A surface that mixes acidic side chains with exposed aromatic and aliphatic ones poses an awkward chemical problem: a binder has to cover the nonpolar groups without stranding the neighbouring carboxylates away from water. The site studied here, a mostly helical face of a DUF3775 domain-containing protein from Gammaproteobacteria, was of this kind. The binder was an antibody Fv.

Target sequence: MDRAESLRQIISFGQYREEAFDSLFNNPTDPESESVIASVEMLHAVLQKFIQGTISTDDLEEWAMFVEFRDDIDHSSIEDYIYALSNPDLMGGVDKDKIIQMAKLLEHM

Starting Fv: VH: EVQLVQSGAEVKKPGESLKISCKGSGYKYTNLVIGWVRQMPGKGLEWMGIIYLGRSFIRYSPSFQGQVTISADKSITTAYLQWSSLKASDTAMYYCARRTVSAPGAYWGQGTLVTVSS VL: DIVMTQTPLSSPVTLGQPASISCRSSQSLQFSYGLFGLSWLQQRPGQPPRLLIYDASNRFSGVPDRFSGSGAGTDFTLKISRVEAEDVGVYYCMQGRSRPYTFGGGTKVEIK

Backbone model:
Amino acid sequence: MDRAESLRQIISFGQYREEAFDSLFNNPTDPESESVIASVEMLHAVLQKFIQGTISTDDLEEWAMFVEFRDDIDHSSIEDYIYALSNPDLMGGVDKDKIIQMAKLLEHM
Amino acid sequence: EVQLVQSGAEVKKPGESLKISCKGSGYKYTNLVIGWVRQMPGKGLEWMGIIYLGRSFIRYSPSFQGQVTISADKSITTAYLQWSSLKASDTAMYYCARRTVSAPGAYWGQGTLVTVSS
Amino acid sequence: DIVMTQTPLSSPVTLGQPASISCRSSQSLQFSYGLFGLSWLQQRPGQPPRLLIYDASNRFSGVPDRFSGSGAGTDFTLKISRVEAEDVGVYYCMQGRSRPYTFGGGTKVEIK
Repeated sequence: MDRAESLRQIISFGQYREEAFDSLFNNPTDPESESVIASVEMLHAVLQKFIQGTISTDDLEEWAMFVEFRDDIDHSSIEDYIYALSNPDLMGGVDKDKIIQMAKLLEHM
Repeated sequence: EVQLVQSGAEVKKPGESLKISCKGSGYKYTNLVIGWVRQMPGKGLEWMGIIYLGRSFIRYSPSFQGQVTISADKSITTAYLQWSSLKASDTAMYYCARRTVSAPGAYWGQGTLVTVSS
Repeated sequence: DIVMTQTPLSSPVTLGQPASISCRSSQSLQFSYGLFGLSWLQQRPGQPPRLLIYDASNRFSGVPDRFSGSGAGTDFTLKISRVEAEDVGVYYCMQGRSRPYTFGGGTKVEIK
């Protein structure tokens, strides 16, 4: 699995997410790596997975940290949400009502 | 309460290898991001790199890329900083710091003094 | 890399008098929602650093109210309204806006 596809599987909670992590671990970063975009649509889909109970609070926090951590993920269009989700104490914690509110705000962008 | 406990001070000679540790406690280890910071004698602070323990993903600051190795053992919530061949210029205090609770750099280890001299 | 320039390098102050420390960044530290990726750290003699201020102006838990942060964009200030003996140490600004995260050069606060 190439790097860009591995990143997309991870950030979308795709079917091959664990294979993608293994692929990134076994293939060190190339200095000329192309960036993958973490879009508003992708964030909205991830928040819906949390609301539906498909992913946990821990999964959502890990996802936000991973997106923010990687230099080869462009999260500029969702920067505010990544900052909040990777620093949950700034929000008083992550709960379903707050995530529903975030999802509604994204629908009006 | 989150605590970061570092291994003890080291006195080494140039050319020797060294591996120092930073063990986290008081937190679930799946989301732990640990940064390593160097402070040379009488100098300021420098980020060396960071590691996400859950997946062992590592990012080095450019000036430290290839100079040290950062690693982890998530089964014991421990991050490591390692040199294959120490230089006298590696003499410094080394801190680990937790990145992701409340704000960057909210929790710091006690430091590990490394002295490299002939 | 974002360069953090801190002034003064040394700030000798009389007990009970104010101290003011400036930090300037080579690029804006502002996130799109108006917060700033700027922190202030204190390192007392022989101790690890500790967080004083995050997001430019928010005091961390347990930090006395004589410490205050202000600023926006590229220019930030830490103020100590009345310096106490326990405030001796080196103060650093740190940016968390862009990797690699970088520190200012430090300001030594001491009692004269």

Every structure and every effect on binding was computed, not measured. Binder residues are marked VH or VL, and unmarked residues belong to the target. Numbering runs sequentially along each chain and follows no antibody scheme. Each step was made on, and compared with, the best design so far, called the template.

## Step 1: VL R97K

VL R97K left computed binding about where it was. The CDR-L3 arginine had formed a salt bridge with E79, and the lysine formed one with the adjacent D80 instead. Either cation apparently suited this acidic pair. The starting design remained the template.

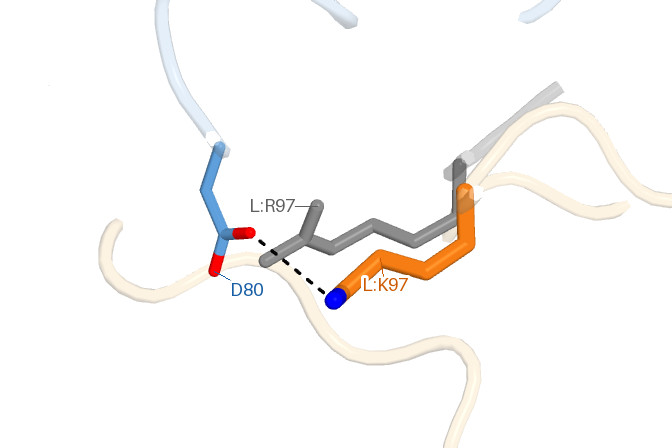
VL R97K beside target D80, with the old binder laid onto the new pose; the old side chain is gray, the new one orange and the target's residues blue. Here and below, any dashes link polar atoms that lie close in one sampled model; only those that persist from model to model count as bonds in the text.

## Step 2: VH R55Y

With VH R55Y, predicted affinity fell. In CDR-H2, the arginine had paired with E18 and E62 and rested against F21, despite the like charge of R17 nearby. The tyrosine variant could not be placed reliably, so its contacts were unknown, but loss of the positive charge was a plausible cause. The edit was dropped.

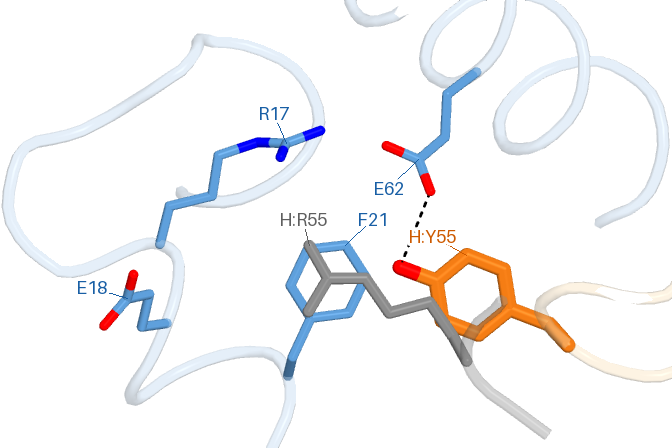
VH R55Y with target R17, E18, F21 and E62.

## Step 3: VL R99L

VL R99L was far superior by the score and became the template. The CDR-L3 arginine had lain against E68 and F69 and hydrogen-bonded to their backbone; leucine kept the packing without those bonds. Elsewhere, VH N31 gained contact and a hydrogen bond with E61, VH F57 reached E62, and VH R59 lost its salt bridge to D71. A compact nonpolar side chain may have been cheaper to bury beside F69 than a guanidinium group.

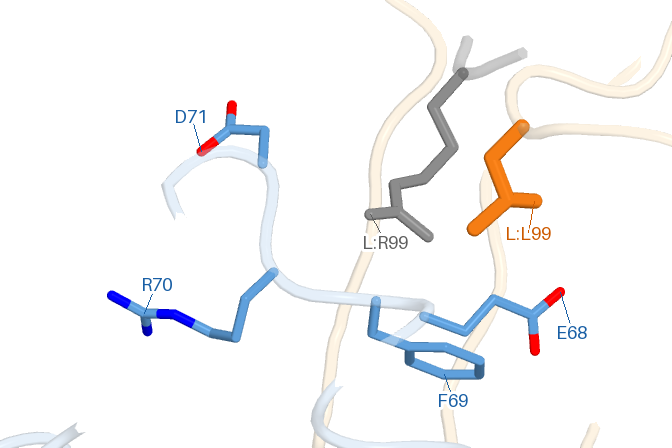
VL R99L with target E68, F69, R70 and D71.

## Step 4: VH T30Y

The modelled interface was about as good with VH T30Y as without it. The CDR-H1 threonine had only grazed D58, whereas tyrosine settled against it, and VH R59 lost its contact with D71. Laying a ring against an aspartate seemed to offer no net benefit, and the template kept its threonine.

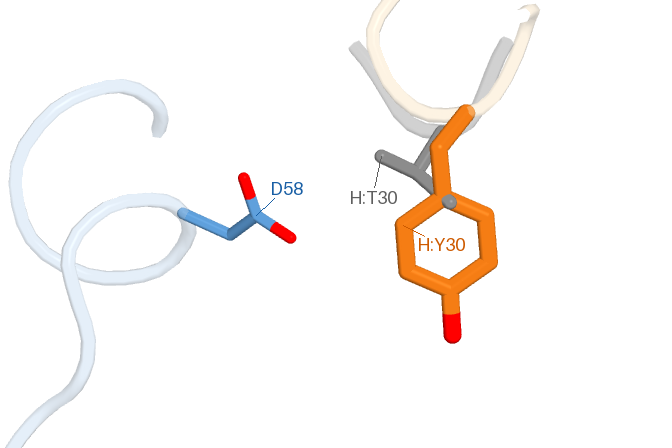
VH T30Y next to target D58.

## Step 5: VH R59E + VH R99G

Computed binding went down sharply with VH R59E + VH R99G. In CDR-H2, VH R59 had hydrogen-bonded to the backbone of E68 and F69 while touching F69 and D71. In CDR-H3, VH R99 had formed a salt bridge with E68. No dependable pose emerged for the variant. Removing two cations and adding a carboxylate probably suited this acidic surface poorly, although the pair did not reveal each edit's share. Neither was kept.

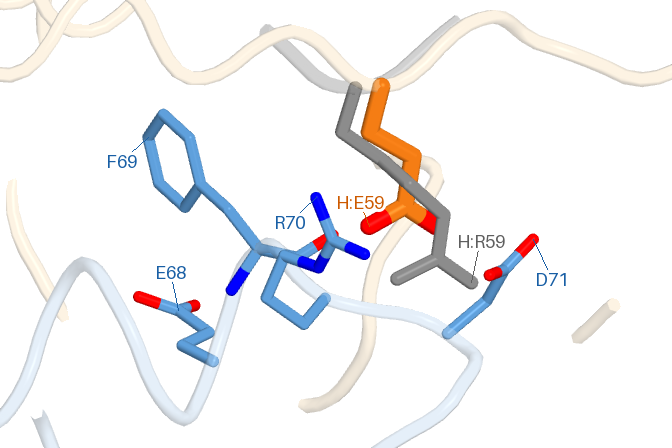
VH R59E with target E68, F69, R70 and D71, the variant laid onto the earlier design's pose.

## Step 6: VH V33L

VH V33L made the modelled interface deteriorate badly and was set aside. The CDR-H1 valine had made only glancing contact with M65 and F69. Leucine pressed against both, and the salt bridge from VH R59 to D71 returned. These apparent gains did not explain the result; crowding by the longer side chain was one possibility.

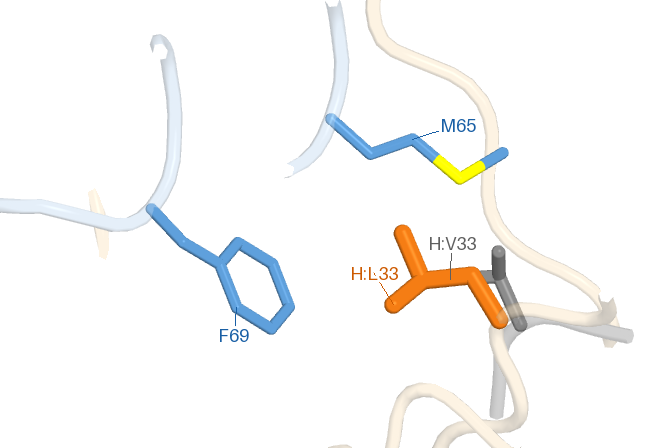
VH V33L with target M65 and F69.

## Step 7: VH R55H

Predicted affinity fell steeply with VH R55H, and the template stood. Arginine had bridged E18 and E62 and lain along F21 and E62, while the histidine variant gave no trustworthy binding geometry. Histidine is shorter and mostly uncharged at neutral pH. Together with the tyrosine result, this suggested that a polar ring could not replace a long cation between these glutamates.

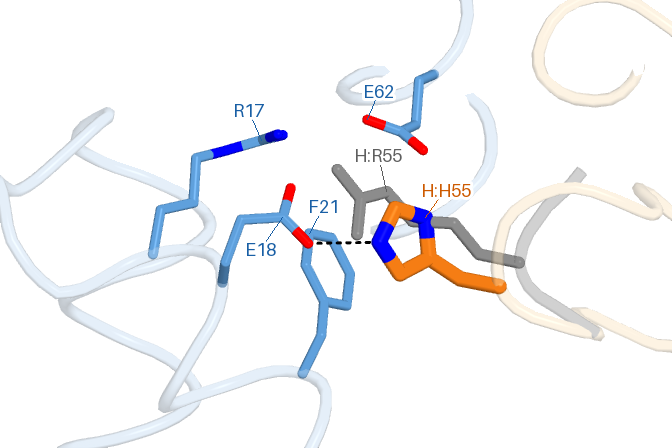
VH R55H with target R17, E18, F21 and E62.

## Step 8: VL F31R

By the score, VL F31R was roughly level with the template. The CDR-L1 phenylalanine had leaned on D80 and Y83. Arginine gave up Y83 but lay against E79 and D80 and formed salt bridges with both. VH R99 also gained a hydrogen bond to the S86 backbone, and VH S102 met L90. The cost of desolvating the new ion pairs may have cancelled their benefit. The edit was not carried forward.

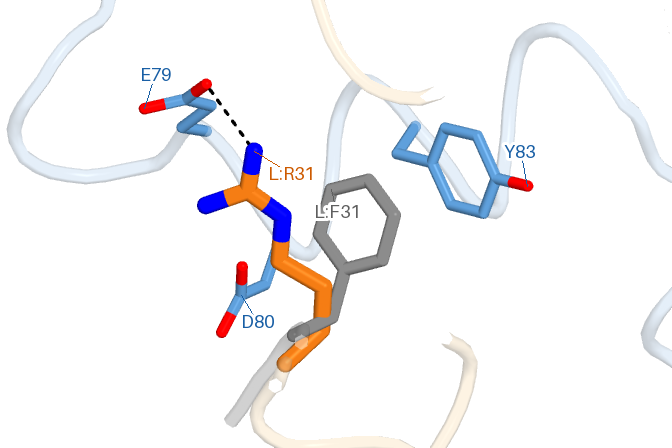
VL F31R with target E79, D80 and Y83.

## Step 9: VH R99I

VH R99I proved far inferior by the score. The salt bridge to E68 disappeared, isoleucine found no lasting partner, and the pose shifted. VH V33 now touched F69, VH V101 touched E68 and VH R59 paired with D71, but VH N31 lost its packing against E61 and VH F57 left E62 and M65. The arginine appeared to help hold the Fv in register, and it was retained.

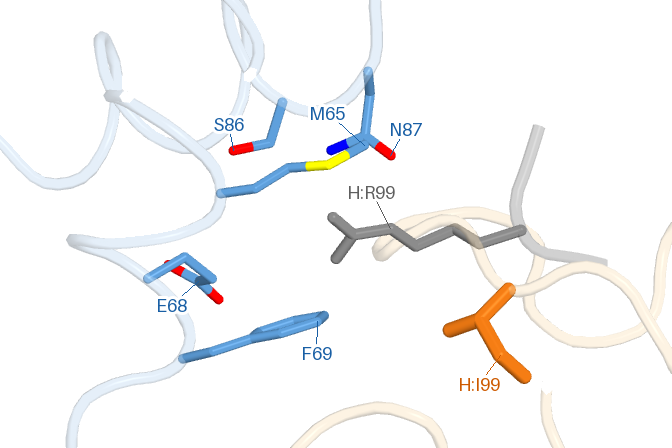
VH R99I with target M65, E68, F69, S86 and N87.

## Step 10: VL F31N

With VL F31N, predicted affinity rose, and the variant became the template. Where phenylalanine had contacted D80 and Y83, asparagine stayed against D80 and hydrogen-bonded to its backbone. Y83 gained a hydrogen bond from the VL G37 backbone and a contact with VL R97. Since arginine had made no difference here, the benefit probably came from a small side chain with a well-placed amide, more than from polarity alone.

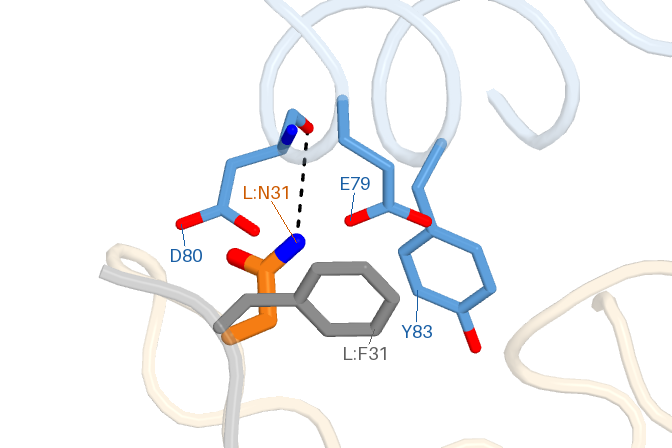
VL F31N with target E79, D80 and Y83.

## Step 11: VL L35E + VL L99F

The pair VL L35E + VL L99F sent computed binding far down and was discarded. In CDR-L1, VL L35 had covered Y83 and L90, but glutamate reached only L90. VL L99 had sat against E68 and F69, whereas phenylalanine held no stable contact. VL S98 lost a hydrogen bond to E79, and VH V33 gained contact with M65. A charge on a nonpolar patch and an ill-fitting ring were both plausible causes, but neither was tested alone.

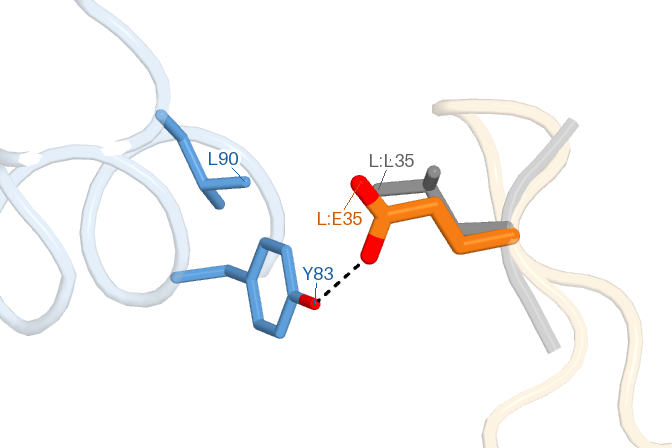
VL L35E with target Y83 and L90, the old binder laid onto the new pose.

## Step 12: VL R97E

After VL R97E, the modelled interface deteriorated markedly. In this template the arginine had bridged both E79 and D80 and touched Y83; glutamate instead put a negative charge close to both acids. The hydrogen bond to Y83 passed from the backbone of VL G37 to that of VL F36, VL S98 lost its bond to E79, and VH Y52 left F69. With lysine tolerated earlier, charge repulsion was the likely explanation. Arginine stayed.

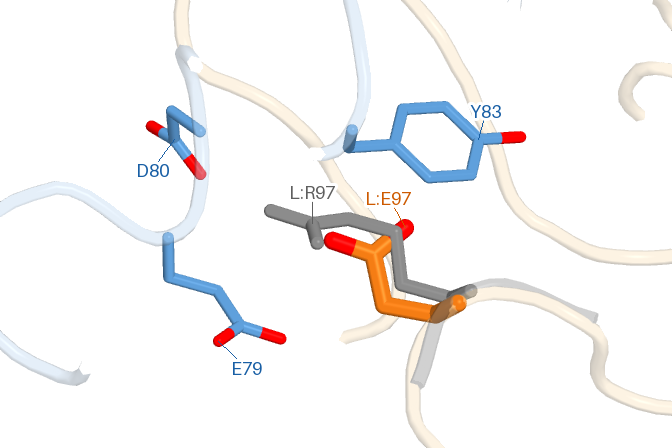
VL R97E with target E79, D80 and Y83.

## Step 13: VH Y52I

VH Y52I brought a large fall in predicted affinity and was rejected. The CDR-H2 tyrosine had hydrogen-bonded to E62 while spanning E62, M65 and F69. Isoleucine kept only M65 and F69. VH V33 gained contact with M65, but VH F57 came away from E62, M65 and F69. The tyrosine thus seemed both to satisfy a carboxylate and to support the neighbouring ring.

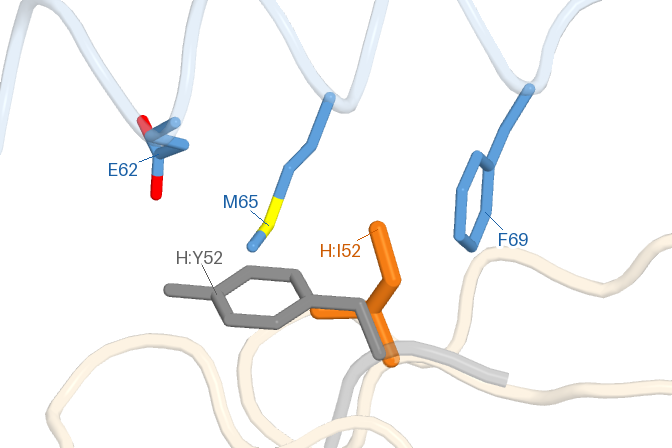
VH Y52I with target E62, M65 and F69.

## Step 14: VH R99L

Computed binding went down heavily with VH R99L, leaving the template unchanged. Leucine forfeited the salt bridge to E68 and made no persistent contact of its own, and VH F57 lost M65. Because isoleucine had fared similarly, the missing charge and reach were a likelier cause than the branching of the replacement.

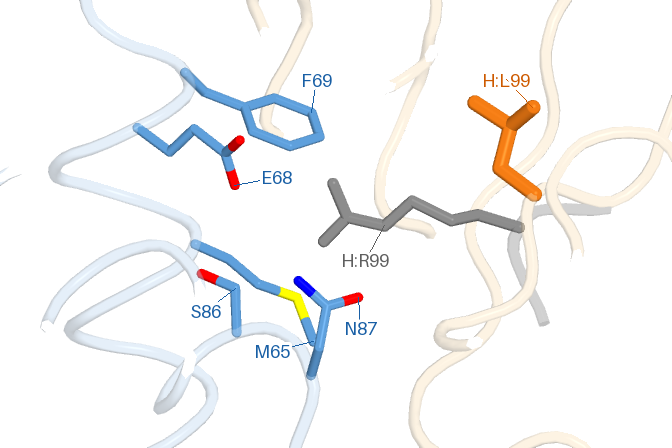
VH R99L with target M65, E68, F69, S86 and N87.

## Step 15: VH V101P + VL Y33F

The modelled interface improved with VH V101P + VL Y33F, and both edits were kept. In CDR-H3, valine had hardly reached D89 and L90, whereas proline nestled against P88 and D89 and made a backbone-to-backbone hydrogen bond with D89. In CDR-L1, phenylalanine kept the tyrosine's contacts with Y81 and A84 and added D80 and M102. VL N31 gained contact with Y83 and VL L35 with A84, while the hydrogen bonds from VL G37 to Y83 and VL S98 to E79 were lost. Proline may have steadied its loop, and losing the hydroxyl may have let the ring sit closer, but the two effects could not be separated.

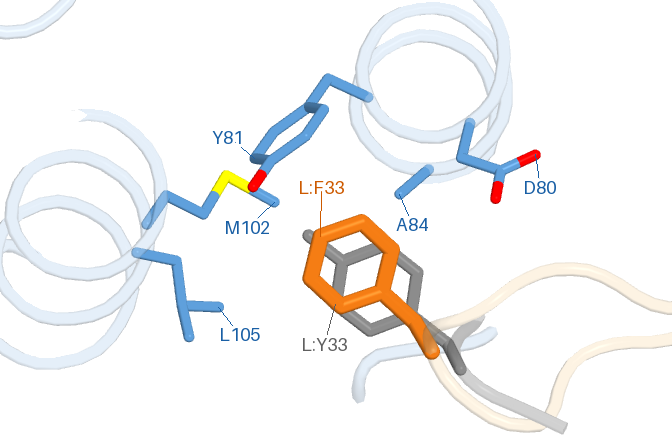
VL Y33F with target D80, Y81, A84, M102 and L105.

## The resulting design and the site's preferences

The best design of the series carried VL R99L + VL F31N + VH V101P + VL Y33F. It was far superior to the start by the score, and its interface was predicted with confidence.

Final Fv: VH: EVQLVQSGAEVKKPGESLKISCKGSGYKYTNLVIGWVRQMPGKGLEWMGIIYLGRSFIRYSPSFQGQVTISADKSITTAYLQWSSLKASDTAMYYCARRTPSAPGAYWGQGTLVTVSS VL: DIVMTQTPLSSPVTLGQPASISCRSSQSLQNSFGLFGLSWLQQRPGQPPRLLIYDASNRFSGVPDRFSGSGAGTDFTLKISRVEAEDVGVYYCMQGRSLPYTFGGGTKVEIK

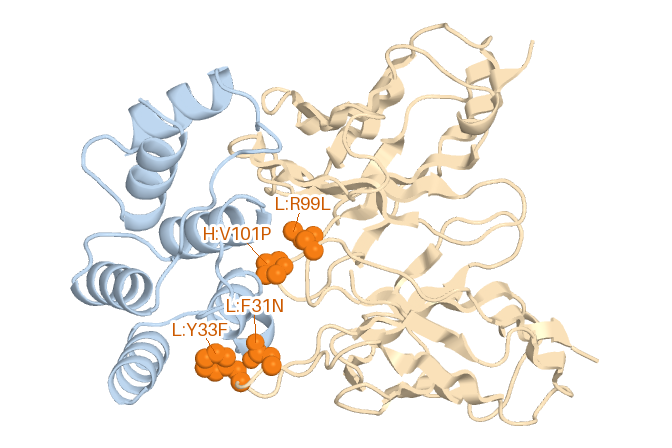
The whole final complex, with the target pale blue, the binder pale orange and the side chains that differ from the start as orange spheres.

The predictions favored cations at particular acidic spots: arginine at VH 55 for E18 and E62, arginine at VH 99 for E68, and arginine at VL 97 for E79 and D80, where lysine did about as well in the starting design. VH R59 bonded to the backbone of E68 and F69, though it was never edited alone. Further salt bridges from VL 31 brought no net gain.

Around M65 and F69, the models favored tyrosine at VH 52, valine over leucine at VH 33, and leucine at VL 99, with the unedited VH I50 and VH F57 completing the cover. From D80 to L90, they favored a small amide at VL 31 and, as a pair, phenylalanine at VL 33 with proline at VH 101, while VL L35 lay over Y83, A84 and L90.

They disfavored uncharged replacements at VH 55 and VH 99, a carboxylate facing E79 and D80, and an aliphatic residue at VH 52. Glutamate at VH 59 or VL 35 and phenylalanine at VL 99 were suspect only from paired edits. Overall, predicted affinity was highest when long cations met the target's acids and closely fitting nonpolar side chains covered the surface between them.